The target was a MmcQ/YjbR family DNA-binding protein from Oxalobacteraceae.

Target sequence: MKIQQAKALCRSLPGATEDVKWESTLVFSVGGKMFAATDNGHHARRLSLKVDDDLFLGLTGRDGIIPAPYLARAKWIRIEDIQTVSDAELIDLIKRAHQLILHKLSKKLQREILGDAQA

Starting nanobody, numbered sequentially along the chain: DVQLVESGGGLVQAGGSLRLSCAASGFTISDYAMYWGRQAPGKGREWVSGITWYDGITAYASSVKGRFTISRDNAKNTLYLQMNNLKPEDTALYYCAKNGGSKGDYRAYWGQGTQVTVSS

Predicted complex (target, then binder):
């Protein structure tokens, strides 16, 4: 998967917003909390993601995946080149990152993002 | 006012195809990320496929990639989901949704949905 496809996935997840931080980092958030980050540009290769706490050690043991700089204590990984990860795994990692952050939001905010049509 | 109206659902045999439509009004669909979601009976909502503003780059959930195709017709302000090789597990209420633009509005707007039922 190329970076523009990964960005499109992030942008289309429920309630996702984006911002450029620190001059050159494109950050994807839900409810004001980050779930993914990459270099701002069409040729970026790396992607940082929130992951499950219990998957962190296993994921960072793989070649090309490291603890994300400044975010390792929060259990973020950095994939140095997303083209080395299968499309299916990358899609699932991105969706899971979004879900992990979404579930930390207040129940009211979760309903605003996911919709209220269940009543 | 933002409105999204889904259509094209129905009963279909496994292996069959359906094309869903989402007519949008009150905004220009190419200015926003748009997505299809679904909700199966007794399950939570699942994001299925999305398309981003302007360049129309598409994304798919792993469970539908290669079988479903999201597209849009900007002249008709309409979003589509072509669903091929349908399976019983695809049975759900399908809804289209508008995400926010590039800045700040995180609230989803979605239609009432259209029911898709896949018989084995």
């Amino acid at each position: 998967m190329k970076i523009q496809q990964a960005k499109a996935l992030c942008r289309s997840l429920p309630g996702a917003t984006e911002d450029v931080k620190w001059e050159s980092t494109l950050v994807f958030s839900v409810g004001g909390k980050m779930f993914a980050a990459t270099d701002n540009g069409h040729h970026a290769r790396r992607l940082s993601l929130k992951v499950d706490d219990d998957l962190f050690l296993g994921l960072t043991g793989r070649d090309g995946i490291i603890p994300a700089p400044y975010l390792a204590r929060a259990k973020w990984i950095r994939i140095e080149d997303i083209q080395t990860v299968s499309d299916a795994e990358l899609i699932d990692l991105i969706k899971r990152a979004h879900q992990l952050i979404l579930h930390k939001l207040s129940k009211k905010l979760q309903r605003e993002i996911l919709g209220d049509a269940q009543a | 006012d933002v409105q999204l109206v889904e259509s094209g659902g129905g009963l279909v045999q496994a292996g069959g195809s359906l094309r869903l439509s989402c007519a949008a009004s009150g905004f220009t669909i190419s200015d926003y990320a748009m997505y299809w979601g679904r909700q199966a009976p007794g399950k939570g909502r699942e994001w299925v496929s999305g398309i981003t503003w302007y360049d129309g780059i598409t994304a798919y959930a792993s469970s539908v990639k290669g079988r479903f195709t999201i597209s849009r017709d900007n002249a008709k302000n309409t979003l589509y989901l072509q669903m091929n090789n349908l399976k019983p597990e695809d049975t759900a209420l399908y809804y289209c949704a508008k995400n926010g633009g590039s800045k700040g509005d995180y609230r989803a707007y979605w239609g009432q949905g259209t029911q898709v039922t896949v018989s084995s």

Nothing here was measured at the bench; the structures and all effects on binding were computed by a model.

## Trial 1: G50R

We begin in the binder's CDR2 with G50R, which was predicted to diminish binding sharply. G50 had only grazed the target's S12, and with arginine there the complex could not be modelled with confidence. Glycine has no side chain, so there may have been no room for a long, charged one. The starting design remained the incumbent.

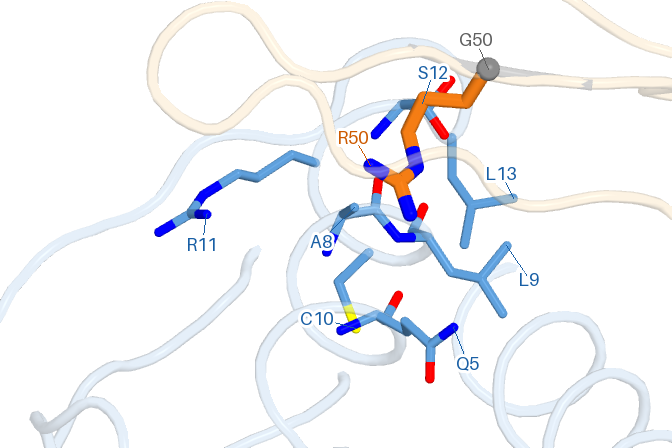
G50R is laid onto the earlier pose near target A8, L9 and S12, with the old residue gray, the new side chain orange and target residues blue. These views use one predicted model apiece and draw its polar contacts as dashes; the text goes by what most predictions agree on, which may be fewer bonds.

## Trial 2: Y35R

With Y35R, in CDR1, the modelled interaction got much weaker. The tyrosine had rested against the target's P14, whereas the variant had no reliable placement. Aromatic rings pair well with proline, and a flexible, charged arginine was probably a poor substitute.

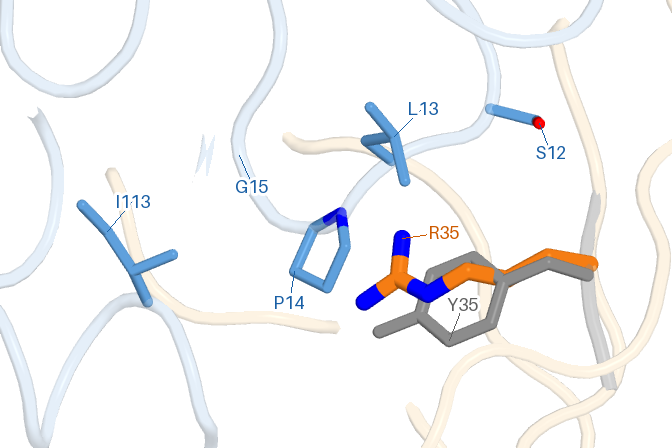
Y35R is shown with target S12, L13, P14, G15 and I113.

## Trial 3: G50N

The replacement G50N ranked far worse than the incumbent. Glycine's light touch on target S12 again gave way to an uncertain pose. Asparagine is neutral and shorter than arginine, which suggested that charge alone was not the trouble here.

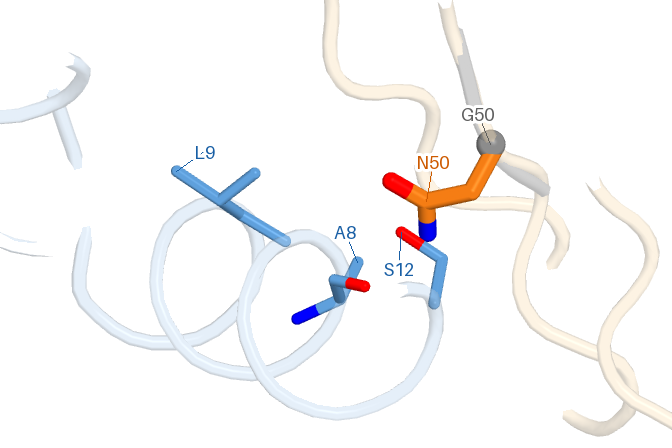
G50N is laid onto the earlier pose beside target A8, L9 and S12.

## Trial 4: G100P

In CDR3, G100P was predicted to boost binding greatly. The glycine had made no lasting contact, but proline settled against the target's G15 and T17. Farther along the loop, the binder's Y106 gained contacts with target G31 and G32. Proline offers a nonpolar ring and restricts the backbone, so it may have both added packing and steadied the loop. This design became the incumbent.

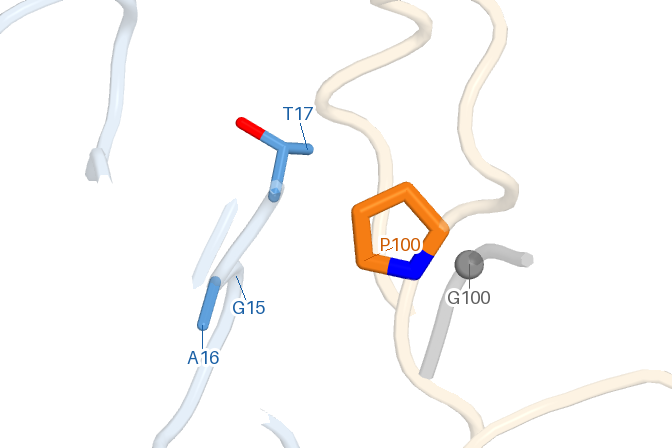
G100P appears alongside target G15, A16 and T17.

## Trial 5: I51S

Computed binding went down with I51S, in CDR2. Both residues merely brushed target S12, but the binder's S62 lost its hydrogen bond to target D92. Isoleucine at this position usually faces into the nanobody's own core, so a small polar residue may have loosened the support for the binding surface.

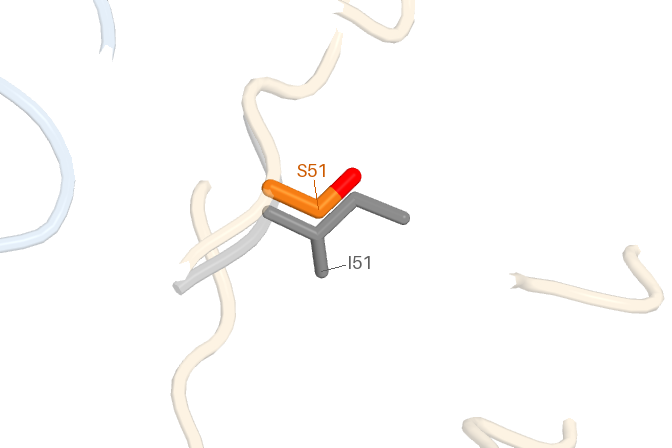
I51S is shown with no target residue close enough to be drawn.

## Trial 6: Y35F and N99W

Together, Y35F in CDR1 and N99W in CDR3 were predicted to destabilize the complex severely. In the incumbent, Y35 lay against target P14, while N99 touched target P14 and G15 and hydrogen-bonded to the backbone of R11, L13 and G15. The variant yielded no trustworthy pose. Bulky tryptophan could hardly have reproduced the asparagine's bonding, but the tyrosine's hydroxyl was removed too, and the effects could not be separated.

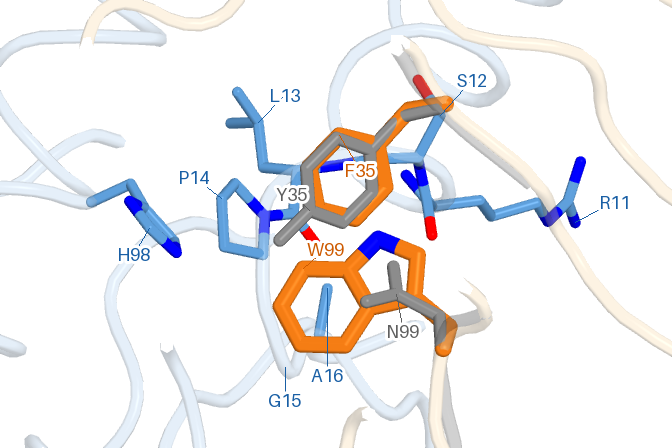
N99W and Y35F are laid onto the earlier pose near target R11 through A16.

## Trial 7: I57L and N99L

Pairing I57L in CDR2 with N99L sent computed binding far down. I57 had leaned on target A8 and N99 had held the target's backbone, but the new contacts were too uncertain to read. Leucine is close to asparagine in size, yet its side chain cannot form hydrogen bonds. That was a plausible cause, though I57L may have contributed.

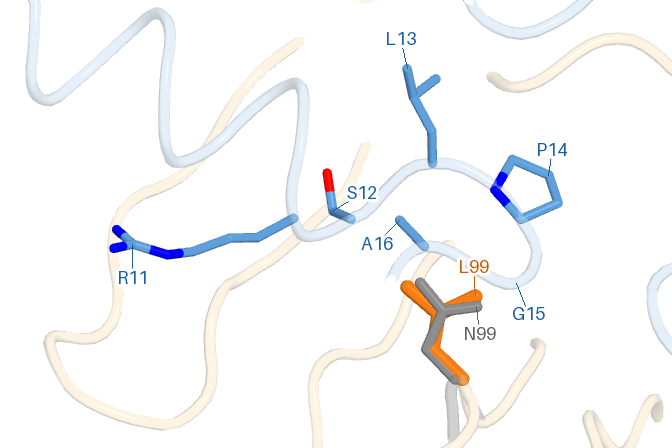
N99L is laid onto the earlier pose beside target R11 through A16.

## Trial 8: A33S

Back in CDR1, A33S ranked worse. Serine, like alanine, only skimmed target R11 and S12. Elsewhere, the binder's W53 lost its packing against target R11 and E18, and its S62 lost the hydrogen bond to target D92. The added hydroxyl may have shifted the fit of the surrounding residues.

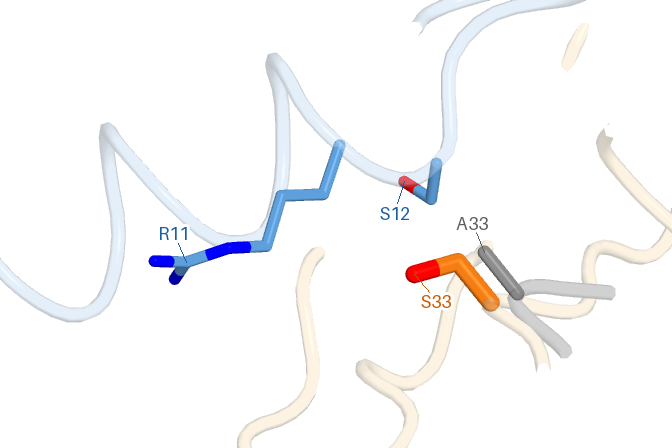
A33S is shown next to target R11 and S12.

## Trial 9: A108L

The modelled interaction became much weaker with A108L, in CDR3. Alanine had sat against target I113, its backbone hydrogen-bonded to that of target E112. Leucine kept the I113 contact and reached target P14, and the binder's A59 picked up target A8, but the backbone bond disappeared. Perhaps the longer side chain pushed the backbones apart, at a cost the extra packing could not repay.

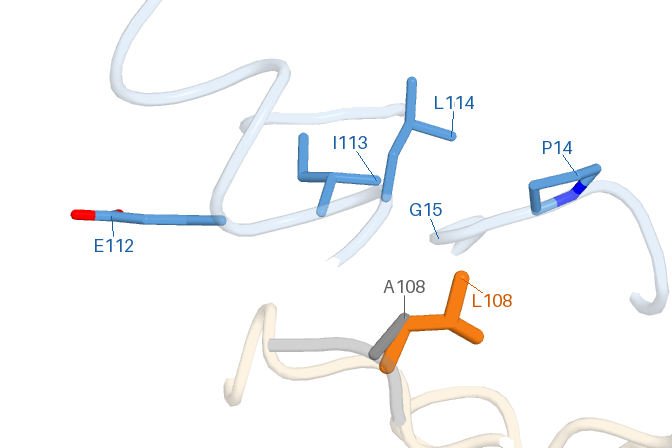
A108L appears among target P14, G15, E112, I113 and L114.

## Trial 10: G50S

G50S was predicted to destabilize the complex greatly. Where glycine had just reached target S12, even serine left the model without a convincing arrangement. Large, medium and small side chains had now fared alike, suggesting that this spot needed either the empty space or the backbone freedom of glycine.

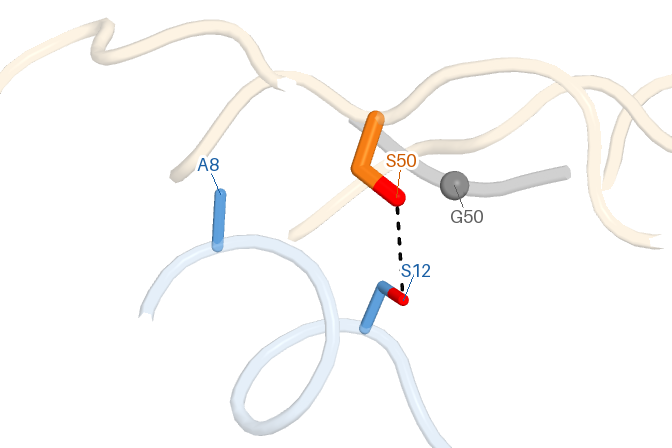
G50S is shown beside target A8 and S12.

## Trial 11: R107D

Reversing a CDR3 charge with R107D made computed binding go down. Arginine had made glancing contact with target E112, while aspartate had no steady partner. The replacement may have turned a loose attraction to that acidic residue into repulsion.

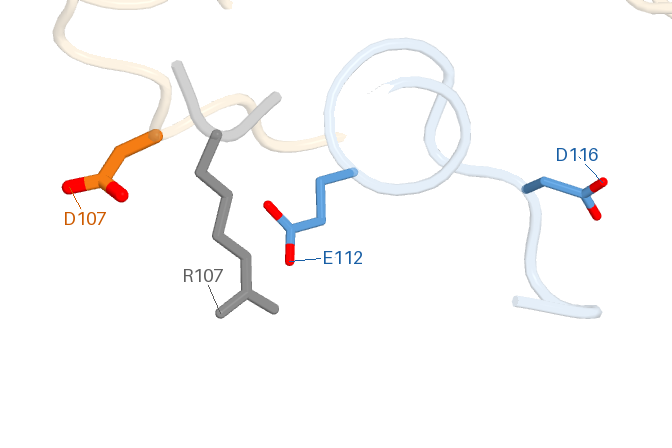
R107D is drawn with target E112 and D116.

## Trial 12: N99V

On its own, N99V ranked far worse, and the binder could not be placed reliably. Valine lacks the amide with which asparagine had bonded to the backbone of target R11, L13 and G15. This trial isolated position 99, supporting the idea that losing those bonds had also hurt the tryptophan and leucine variants.

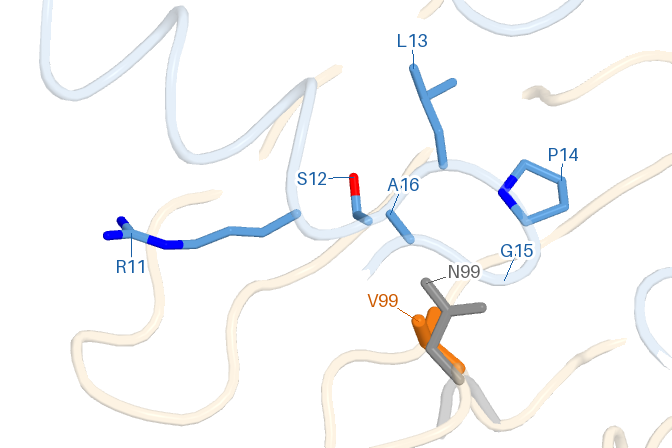
N99V is laid onto the earlier pose near target R11 through A16.

## Trial 13: A33D

A33D was predicted to diminish binding heavily. Alanine had sat at the edge of contact with target R11 and S12, and aspartate produced no dependable pose. You might have expected a salt bridge to that arginine. Taken with A33S, however, the result suggested a tight space that tolerated polar groups poorly, especially a charged one.

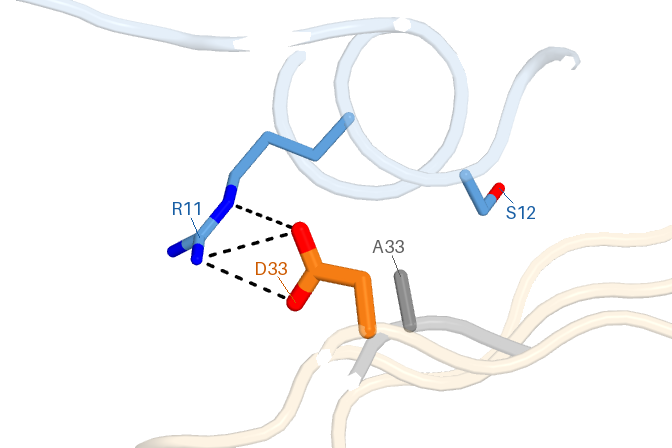
A33D appears beside target R11 and S12.

## Trial 14: A108V

With A108V, the modelled interaction got stronger. Valine preserved both the backbone hydrogen bond to target E112 and the packing against I113, so the contacts alone did not explain the gain. Being larger than alanine but shorter than leucine, it may have filled the space without parting the backbones. A108V joined G100P in the new incumbent.

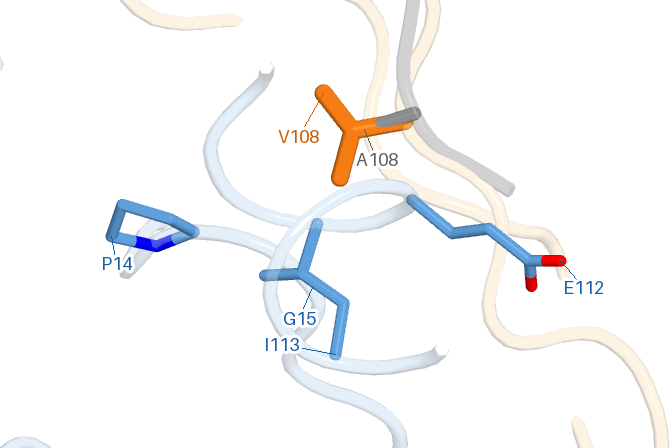
A108V is shown with target P14, G15, E112 and I113.

## Trial 15: W53H

In CDR2, W53H left computed binding essentially unchanged. Tryptophan had lain against target R11 and E18, whereas histidine only brushed E18. The large ring's packing apparently added little on balance, or something else offset its loss. The incumbent kept its tryptophan.

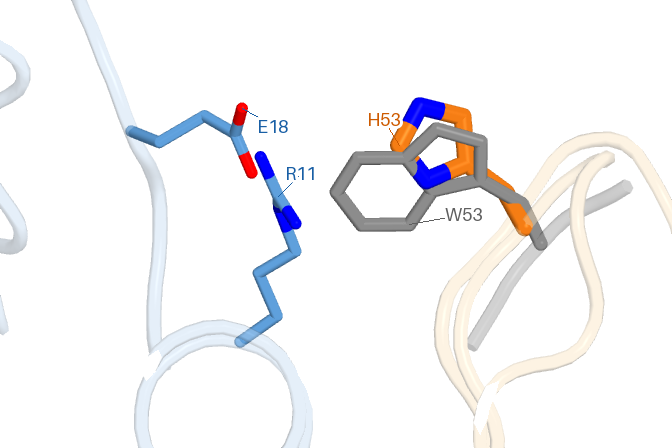
W53H is drawn beside target R11 and E18.

## Trial 16: A59R

A59R, also in CDR2, ranked far worse than the incumbent. Alanine had nestled against target L9, and with arginine the binding arrangement became uncertain. A methyl group suits a close approach to leucine, where a long, charged side chain probably could not fit.

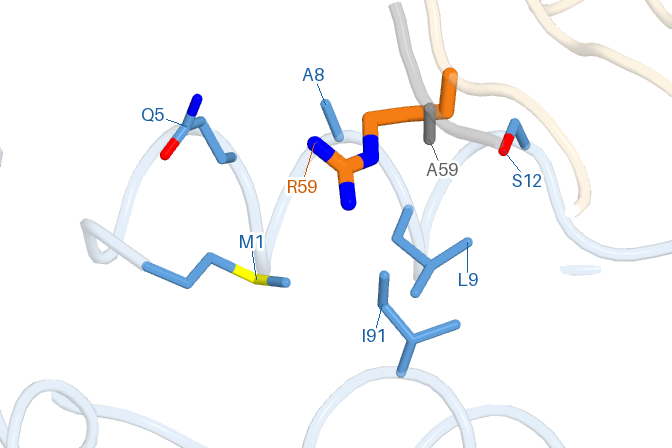
A59R appears with target residues including A8, L9, S12 and I91.

## Trial 17: T52V and Y54K

The CDR2 replacements T52V and Y54K were together predicted to stabilize the complex. Valine retained threonine's contacts with target A8 and R11 and added S12, while neither residue at position 54 touched the target steadily. The binder's A33 now pressed against target R11, and its W53 traded R11 for target K7 and A8.

Exchanging a hydroxyl for a methyl may have suited the face of this target helix. Lysine could have acted indirectly, though, so the credit belonged to the pair, and both were kept.

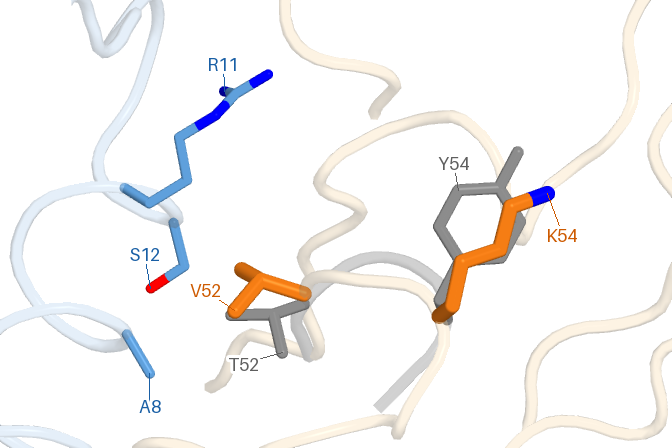
T52V and Y54K are shown with target A8, R11 and S12.

## The resulting design

The best design overall carried T52V, Y54K, G100P and A108V. It ranked far better than the start, and its interface was predicted with confidence.

Final sequence: DVQLVESGGGLVQAGGSLRLSCAASGFTISDYAMYWGRQAPGKGREWVSGIVWKDGITAYASSVKGRFTISRDNAKNTLYLQMNNLKPEDTALYYCAKNPGSKGDYRVYWGQGTQVTVSS

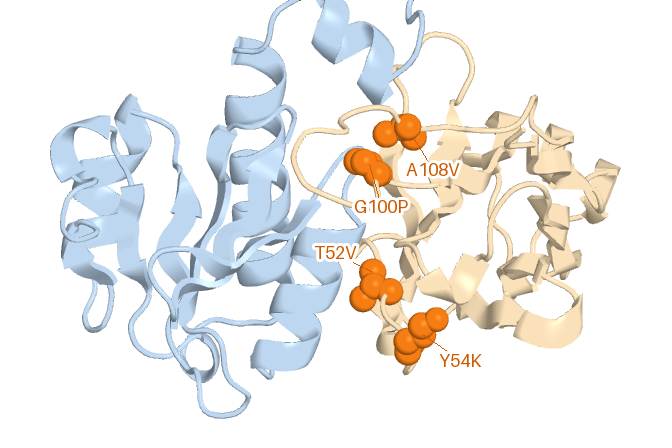
The whole final complex is shown with the target pale blue, the binder pale orange and the side chains that differ from the start as orange spheres.

So what did this target want from a binder? Along the target's stretch from R11 to T17, the predictions favored asparagine at binder position 99 to hydrogen-bond with the backbone, proline at 100 against G15 and T17, and tyrosine at 35 against P14. Facing the target helix around A8 to S12, they favored compact, nonpolar binder residues: G50, A33, A59 and V52, the last tested only alongside K54. At target E112 and I113, they preferred valine at binder position 108, with its backbone bond intact.

The framework also carried much of the modelled interface, although these residues were never varied. The binder's W47 spread across target L9, S12, L13, P14 and K95, its R45 and W110 met the region around target L114, and its K65 formed a salt bridge with target D87. In CDR3, and likewise untested, K103 paired with target D19 and Y106 lay against target G31, G32 and L109.

The predictions argued against adding a side chain at binder position 50, giving up the amide at 99, placing polar groups at 33 or 51, and using arginine at 35 or 59, aspartate at 107 or leucine at 108. On the whole, they favored modest nonpolar additions that left the hydrogen bonds to the target's backbone in place.